Side-chain edits to a minibinder against a DUF177 domain-containing protein

The target, a DUF177 domain-containing protein from Bacteroidota, has the sequence: MNKKENSYIIPITGLSVGYREYQYVIDDSFFEMFDYSEVRKGLVSVNLGILKQESSFILSLEINGKVVLACDRCGDNYEQDIQNTAEVFLKYGDIFEENNDDVIVITKDECEFDVSSLIYEYIILALPIHRVHQDKNDCNPEVIKYLEENEVKETTEIDPRWKCLENYNKEKDN

The starting design, a helical minibinder of 74 residues, has the sequence: MSLEEIVEFLREHMRRKRPDQLPGDRETFERMIEEVFARAGRSPAGVDPRVARALDQLRVVHGLREERRRRRRQ

A model of the two together, with the target as the first chain:
């Protein structure tokens, strides 16, 4: 099977008007293509729907799977479930047109569209800000024990509104 | 607004917007981030590491979108 980067290239010029689907399974080798990536391991299913119209395309992405992240609570790696959906609009046009709308402009001589970076983007946008084991019992028990013995009540003791007593009352507008 | 709420707003903004709708250059994108924080009376500088990580992810996404736009212009 093709594990080459070009398996993510869609021959958009050759598509007939209508709807079609592409399926991708994203694994560790996908993330290796992005050497700056914080995510190195995962198993993610991607459905890509393409609706080709006379002068435009609608790309629909459905992303579901798991990636490996480091837990912010205990430091151990864990599997994070991720899910995302997106619609991406493309139209034919002149490269001098500014894309001020929710639309990607492509030229008539662009016969291919690479969806790999698009897939990567929506995986990244699906990562949670709080990266913790879904079940605290799956965290490293030695770390959890240490934290409980030295616990500072972070989530319920100090109301964030008190520390932000000036965020609405900042008098200067310079 | 908490720092986390501001970042979630930015992430949702980027998720809902088409990939190429963002400002065309990095400087303008960074200014947009600063303006969103400033409207909440905050700054993106010196924030908690988890918030900083989330902001860096937005910068990566912006960079990929900018590169794709550049490649299409040839």

The site centres on a target helix spanning Ser117 to Ala126, the loop from Leu127 to Arg131 that follows it, and nearby strands bearing Ile104 and Phe113. The binder lays its third helix along the target helix, while its first helix meets the target's Ile129 and the loop after that first helix reaches towards the strands. All structures and effects on binding described here are computed, and none is measured. Each variant is built on, and compared with, the working design, meaning the best one so far.

Phe9→Trp + Gln21→Ala is predicted to be damaging. In the first helix, Trp9 reaches the target's Ile129, where phenylalanine had no stable contact. Loop residue 21 gives up its hydrogen bond to the target's Asp102 and lies instead by Glu166 and Asn169, near the target's C-terminus. The binder adopts a different pose, so these contacts are not simple additions to the old interface.

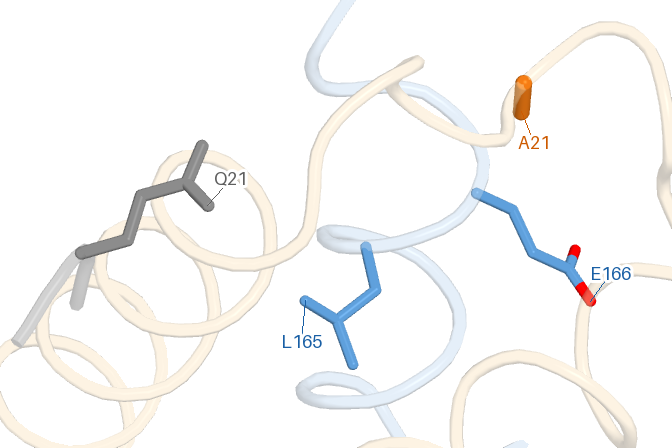
Gln21→Ala near target Leu165 and Glu166, with the old binder laid onto the new pose; in the close-ups the old side chain is gray, the new one orange and the target's residues blue. Here and below, any dashes link polar atoms that lie close in one sampled model; the text goes by what most predictions agree on, which may be fewer bonds.

Arg53→Phe + Arg68→Asn, both in the third helix, is predicted to bind far worse. Arg53 formed a salt bridge with the target's Asp72 and a hydrogen bond to the Ile129 backbone; phenylalanine can do neither, and rests against the target's Glu38 and Arg131. Asn68 keeps the hydrogen bond to the target's Ser117 but loses Leu118 and the salt bridge with Glu121. Either loss could contribute.

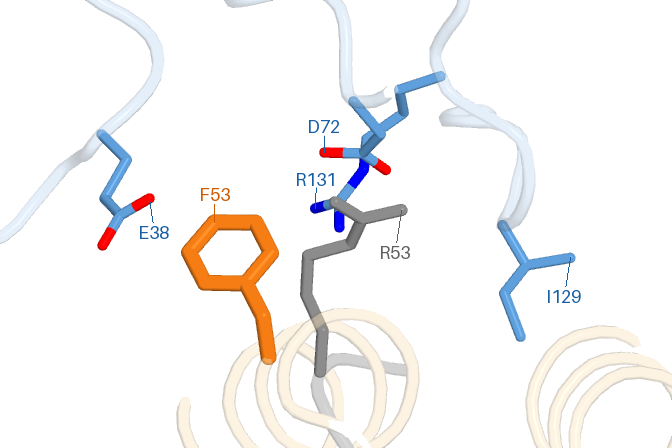
Arg53→Phe with target Glu38, Asp72, Ile129 and Arg131.

For Arg11→Trp + Arg18→Thr, the prediction is worse binding. Arg11, in the first helix, donated a hydrogen bond to the backbone of the target's Leu127, and loop residue Arg18 lay against Phe89 and Asp102, bonding to the latter's backbone. In the new, different pose, Trp11 finds no lasting partner and Thr18 only grazes the target's Cys164. The two arginines may have helped to orient the binder.

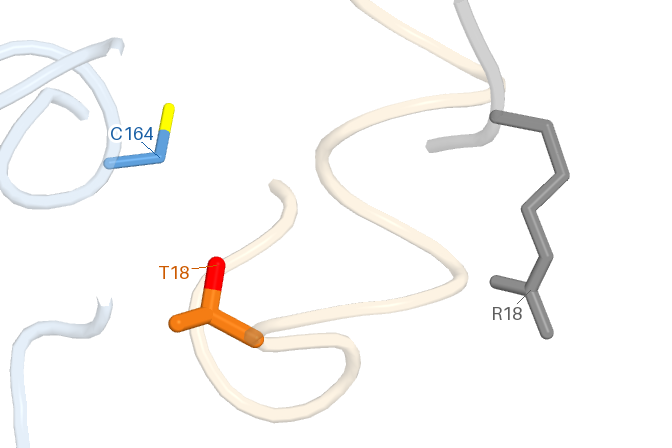
Arg18→Thr near target Cys164, with the old binder laid onto the new pose.

Ala54→Leu + Leu58→Phe is predicted to be highly damaging. These third-helix positions only brushed the target's Ile129 and Leu125, and neither larger replacement makes a stable contact. The pose shifts: the binder picks up the target's Trp162 and Tyr168, but its Glu8, Arg50 and Val60 leave target Ile129, Asp72 and Tyr36, respectively. The added bulk probably does not fit the original arrangement.

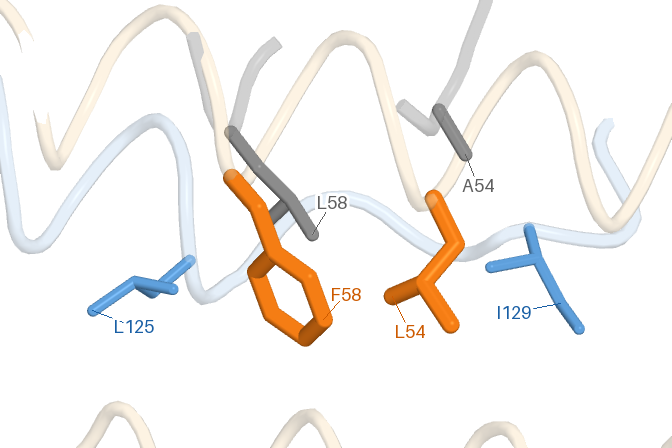
Ala54→Leu + Leu58→Phe with target Leu125 and Ile129.

Arg11→Met + Arg18→Trp is predicted to bind worse. Methionine cannot supply the hydrogen bond to the target's Leu127 backbone and makes no consistent contact. Trp18 leaves the target's Phe89 and Asp102 for Leu127, Pro128 and Ile129, in a different pose. An aromatic ring suits that hydrophobic stretch, but apparently does not compensate for what the arginines provided.

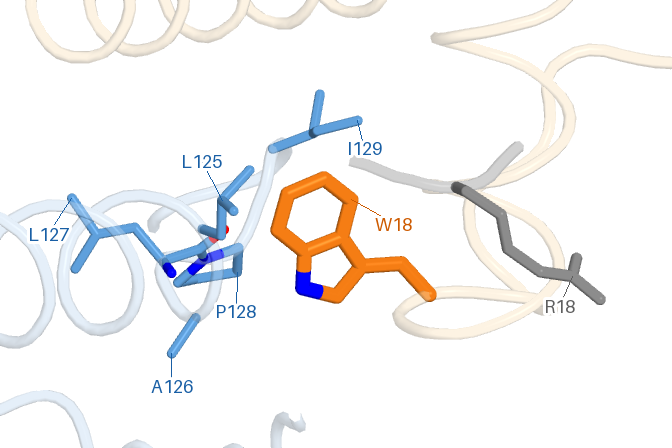
Arg18→Trp with target Leu125 through Ile129, the old binder laid onto the new pose.

With Arg18→Lys + Ala40→Thr, predicted binding is worse. Lys18 retains the positive charge but hardly reaches the target's Asp102, losing the backbone hydrogen bond and the contact with Phe89. Position 40, in the second helix, has no regular target contact either way. Although the binder's Arg15 gains a hydrogen bond to the target's Leu125 backbone, the result suggests that charge alone may not replace arginine's broad guanidinium group.

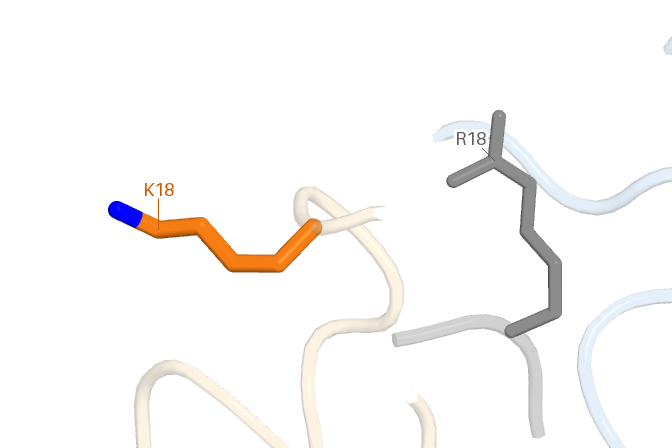
Arg18→Lys, with the old binder laid onto the new pose and no target residue close enough to be drawn.

Pro23→Arg + Arg68→Met is predicted to be advantageous. Met68 surrenders arginine's polar bonds to the target's Ser117 and Glu121, keeps Leu118, and adds Ile104 and Phe113, a hydrophobic group well suited to a flexible nonpolar side chain. Loop residue 23, previously out of contact, just skims the target's Asn100. The pose shifts, and the binder's Arg18 now pairs with the target's Glu121 while its Asp20 meets Asn100. Met68 is the more evident explanation, though it is not tested alone. Both edits enter the working design.

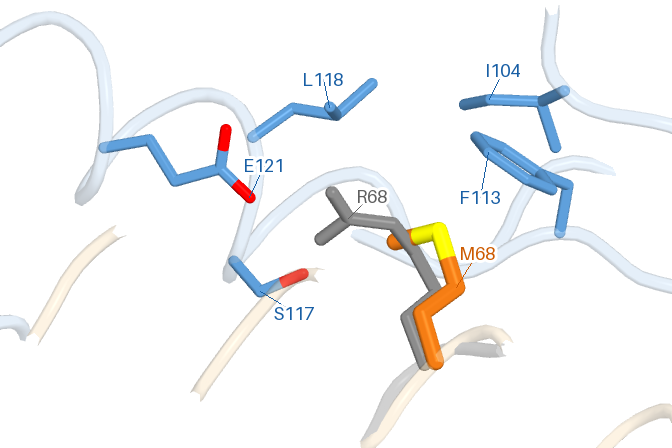
Arg68→Met with target Ile104, Phe113, Ser117, Leu118 and Glu121.

Arg18→Val + Asp20→Glu is predicted to bind far worse. In the working design, Arg18 forms a salt bridge with the target's Glu121 and a hydrogen bond with Tyr122, and Asp20 rests on Asn99 and Asn100. Neither new loop residue holds a target contact, and the binder settles in another pose. Valine is short and uncharged, so it cannot reproduce either of arginine's bonds.

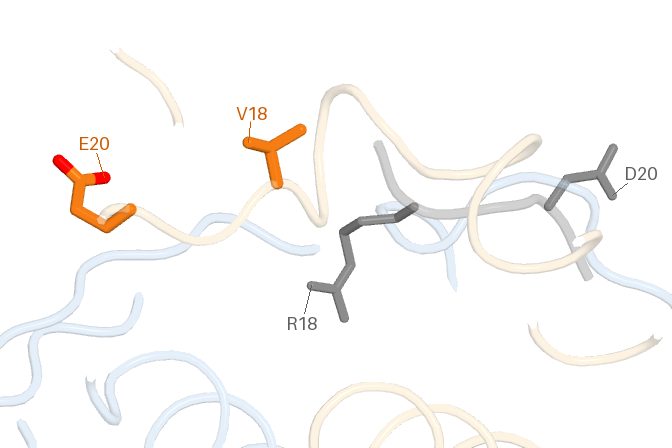
Arg18→Val + Asp20→Glu, with the old binder laid onto the new pose and no target residue close enough to be drawn.

Glu4→Val + Arg15→Phe, a pair in the first helix, is predicted to be damaging. Val4 stays against the target's Ile129 and His130 but cannot hydrogen-bond to the histidine. Phe15 exchanges the target's Tyr122 and a bond to the Thr85 backbone for contact with Leu125. The binder's Arg18 also switches from target Glu121 to Asp102. The nonpolar contacts seem insufficient to repay the lost polar ones.

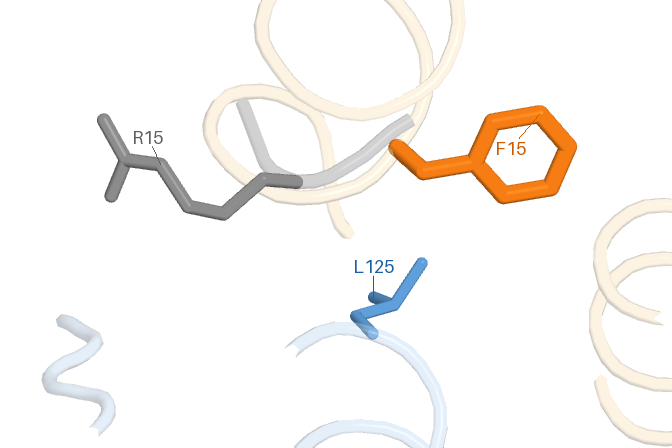
Arg15→Phe beside target Leu125, with the old binder laid onto the new pose.

Predicted binding is far worse with Leu22→Glu + Arg65→Lys. In the third helix, Lys65 preserves the salt bridge with the target's Glu121 but drops the hydrogen bond to Tyr122, and the pose shifts. Arginine may be better able to engage both at once. Loop position 22 has no persistent contact before or after, although a new negative charge could be unwelcome near the target's acidic Glu97 and Glu98.

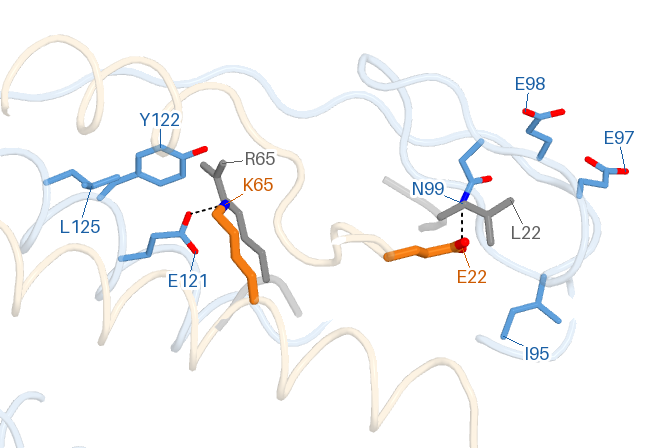
Arg65→Lys + Leu22→Glu with target Ile95, Glu97, Glu98, Asn99, Glu121, Tyr122 and Leu125.

Thr28→Glu + Val60→Ile is predicted to bind worse. Position 28, in the second helix, remains out of contact, and Ile60 in the third sits against the target's Tyr36 as valine did. These contacts do not explain the result. Farther away, the binder's Arg18 moves from target Glu121 to Glu87 and Phe89, and its Asp20 leaves Asn100, which may account for some of the cost.

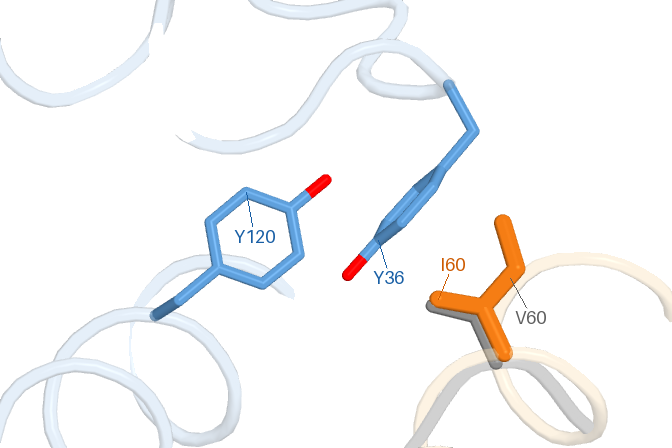
Val60→Ile with target Tyr36 and Tyr120.

Arg18→Tyr + Gln57→Arg is predicted to be severely damaging. No reliable pose emerges, so only the former contacts can be read. Tyrosine removes the charge that paired with the target's Glu121. Gln57, in the third helix, hydrogen-bonded to the target's Glu38 and lay against Ile124; arginine there might be crowded, or repelled by the target's nearby Arg131.

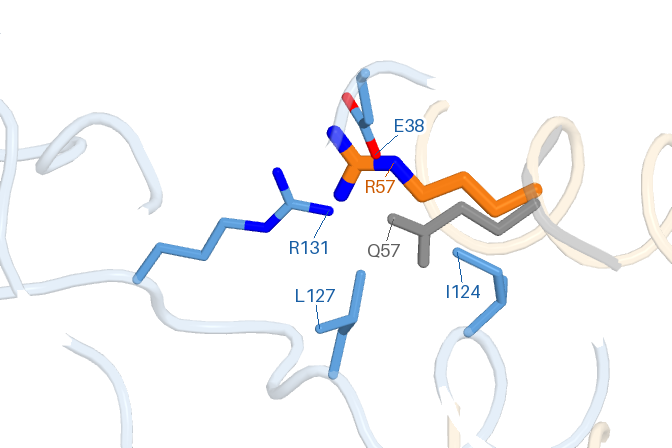
Gln57→Arg with target Glu38, Ile124, Leu127 and Arg131, the variant laid onto the earlier design's pose.

Asp20→Glu + Gln21→Ala is predicted to be tolerated, with binding about the same, and is not carried forward. Glu20 loses the contacts with the target's Asn99 and Asn100, while position 21 now has no stable partner as either residue. Those contacts therefore appear dispensable, which points to Arg18→Val as the main liability in the earlier variant containing Glu20.

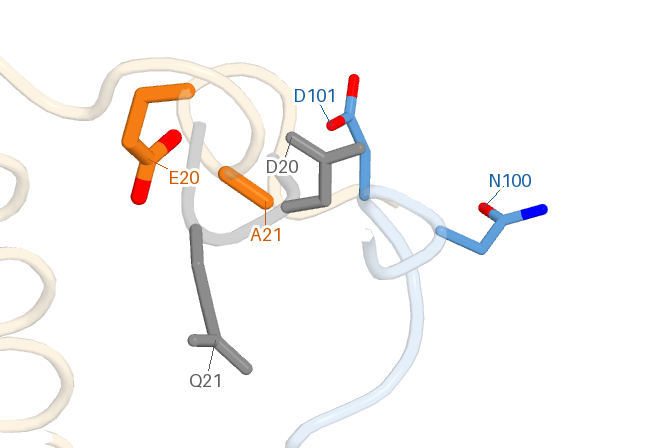
Asp20→Glu + Gln21→Ala with target Asn100 and Asp101, the old binder laid onto the new pose.

Glu8→Arg + Met14→Ala is predicted to bind far worse. The complex is too uncertain to assign new contacts. Previously, these first-helix residues lay against the target's Ile129 and lightly on Leu125, respectively. Reversing a charge close to the binder's own Arg11 and removing a hydrophobic side chain could each unsettle this helix.

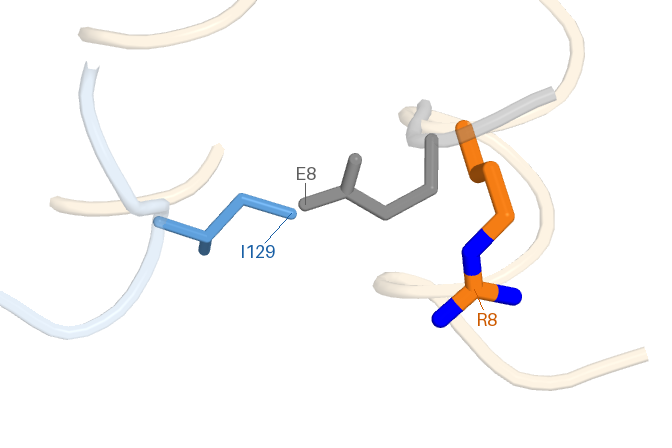
Glu8→Arg with target Ile129.

For Arg11→Ile + Arg50→Leu, a large loss of binding is predicted, and the binder's placement cannot be trusted. Arg11 lay on the target's Leu125 and bonded to the Leu127 backbone, while Arg50, in the third helix, rested against the target's Asp72. Aliphatic side chains offer neither a hydrogen-bond donor nor a favorable charge to these partners, a plausible reason for the loss.

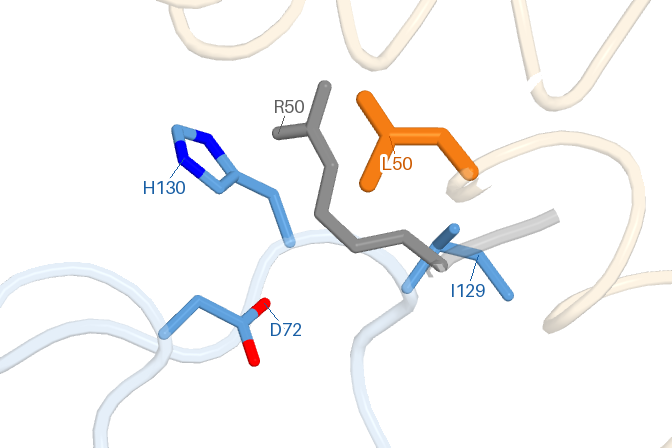
Arg50→Leu with target Asp72, Ile129 and His130.

Glu8→Lys + Arg11→Leu is predicted to be strongly damaging. Lys8 still meets the target's Ile129, but Leu11 has only marginal contact with Leu125 and no bond to the Leu127 backbone. The binder's Gln57 gains contacts, whereas its Arg18 loses target Glu121 and its Met68 loses Phe113. Every replacement of Arg11 so far has accompanied worse predicted binding, consistent with a role for its backbone bond, though each came with a second edit.

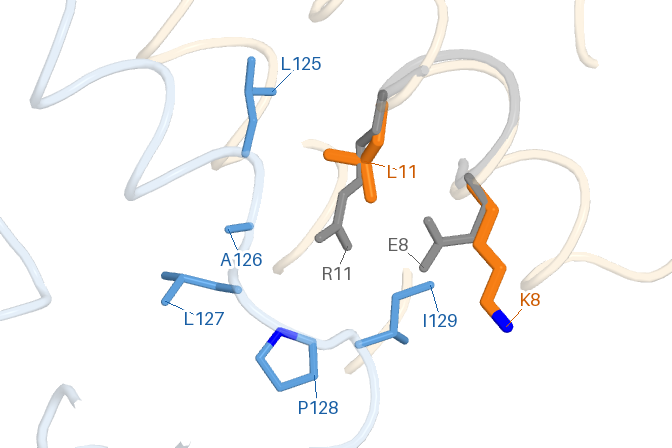
Arg11→Leu + Glu8→Lys with target Leu125, Ala126, Leu127, Pro128 and Ile129.

Asp48→Pro + Gln57→Asp is predicted to bind better. Asp57 keeps the contact with the target's Ile124 and forms a salt bridge with Arg131, which seems to outweigh trading a hydrogen bond to Glu38 for proximity to its like charge. Position 48 makes no stable target contact as either residue, but proline might stiffen the loop before the third helix, so the credit cannot be divided. Both edits join the working design.

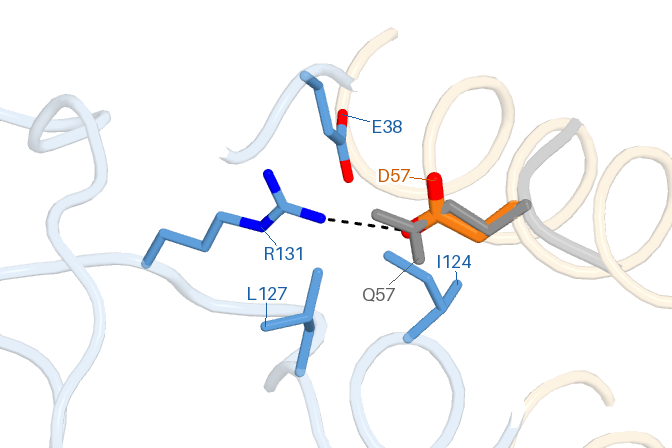
Gln57→Asp with target Glu38, Ile124, Leu127 and Arg131.

The best design overall thus carries Pro23→Arg + Asp48→Pro + Gln57→Asp + Arg68→Met. It is predicted, with a confidently modelled interface, to bind far better than the starting design, and its sequence is: MSLEEIVEFLREHMRRKRPDQLRGDRETFERMIEEVFARAGRSPAGVPPRVARALDDLRVVHGLREEMRRRRRQ

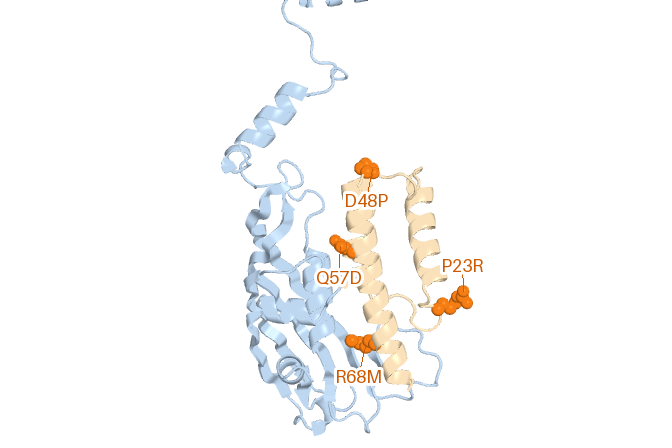
The whole final complex, with the target pale blue, the binder pale orange and the side chains that differ from the start as orange spheres.

The predictions favor a binder that combines close nonpolar fit with well-placed polar bonds, although paired edits make each individual preference an inference. On the third helix, Val60, Val61 and Leu64 cover the target's Tyr36 and its helix from Tyr120 to Leu125, and methionine at 68 suits the target's Phe113 and Leu118. Aspartate at 57 complements the target's Arg131. On the first helix, residues 4, 7 and 8 surround the target's Ile129.

Arginine is favored at binder position 11 for the target's Leu125 and Leu127 backbone, at 18 and 65 for Glu121, and at 53 for Asp72. Arg15, Arg50 and the unedited Arg72 add further hydrogen bonds, whereas positions 20 and 21 appear more permissive. The predictions argue against replacing the interface arginines at 11, 15, 18, 50 and 53 with hydrophobic residues, substituting lysine at 18 or 65, placing positive charge at 8 or 57, and enlarging 54 and 58 together.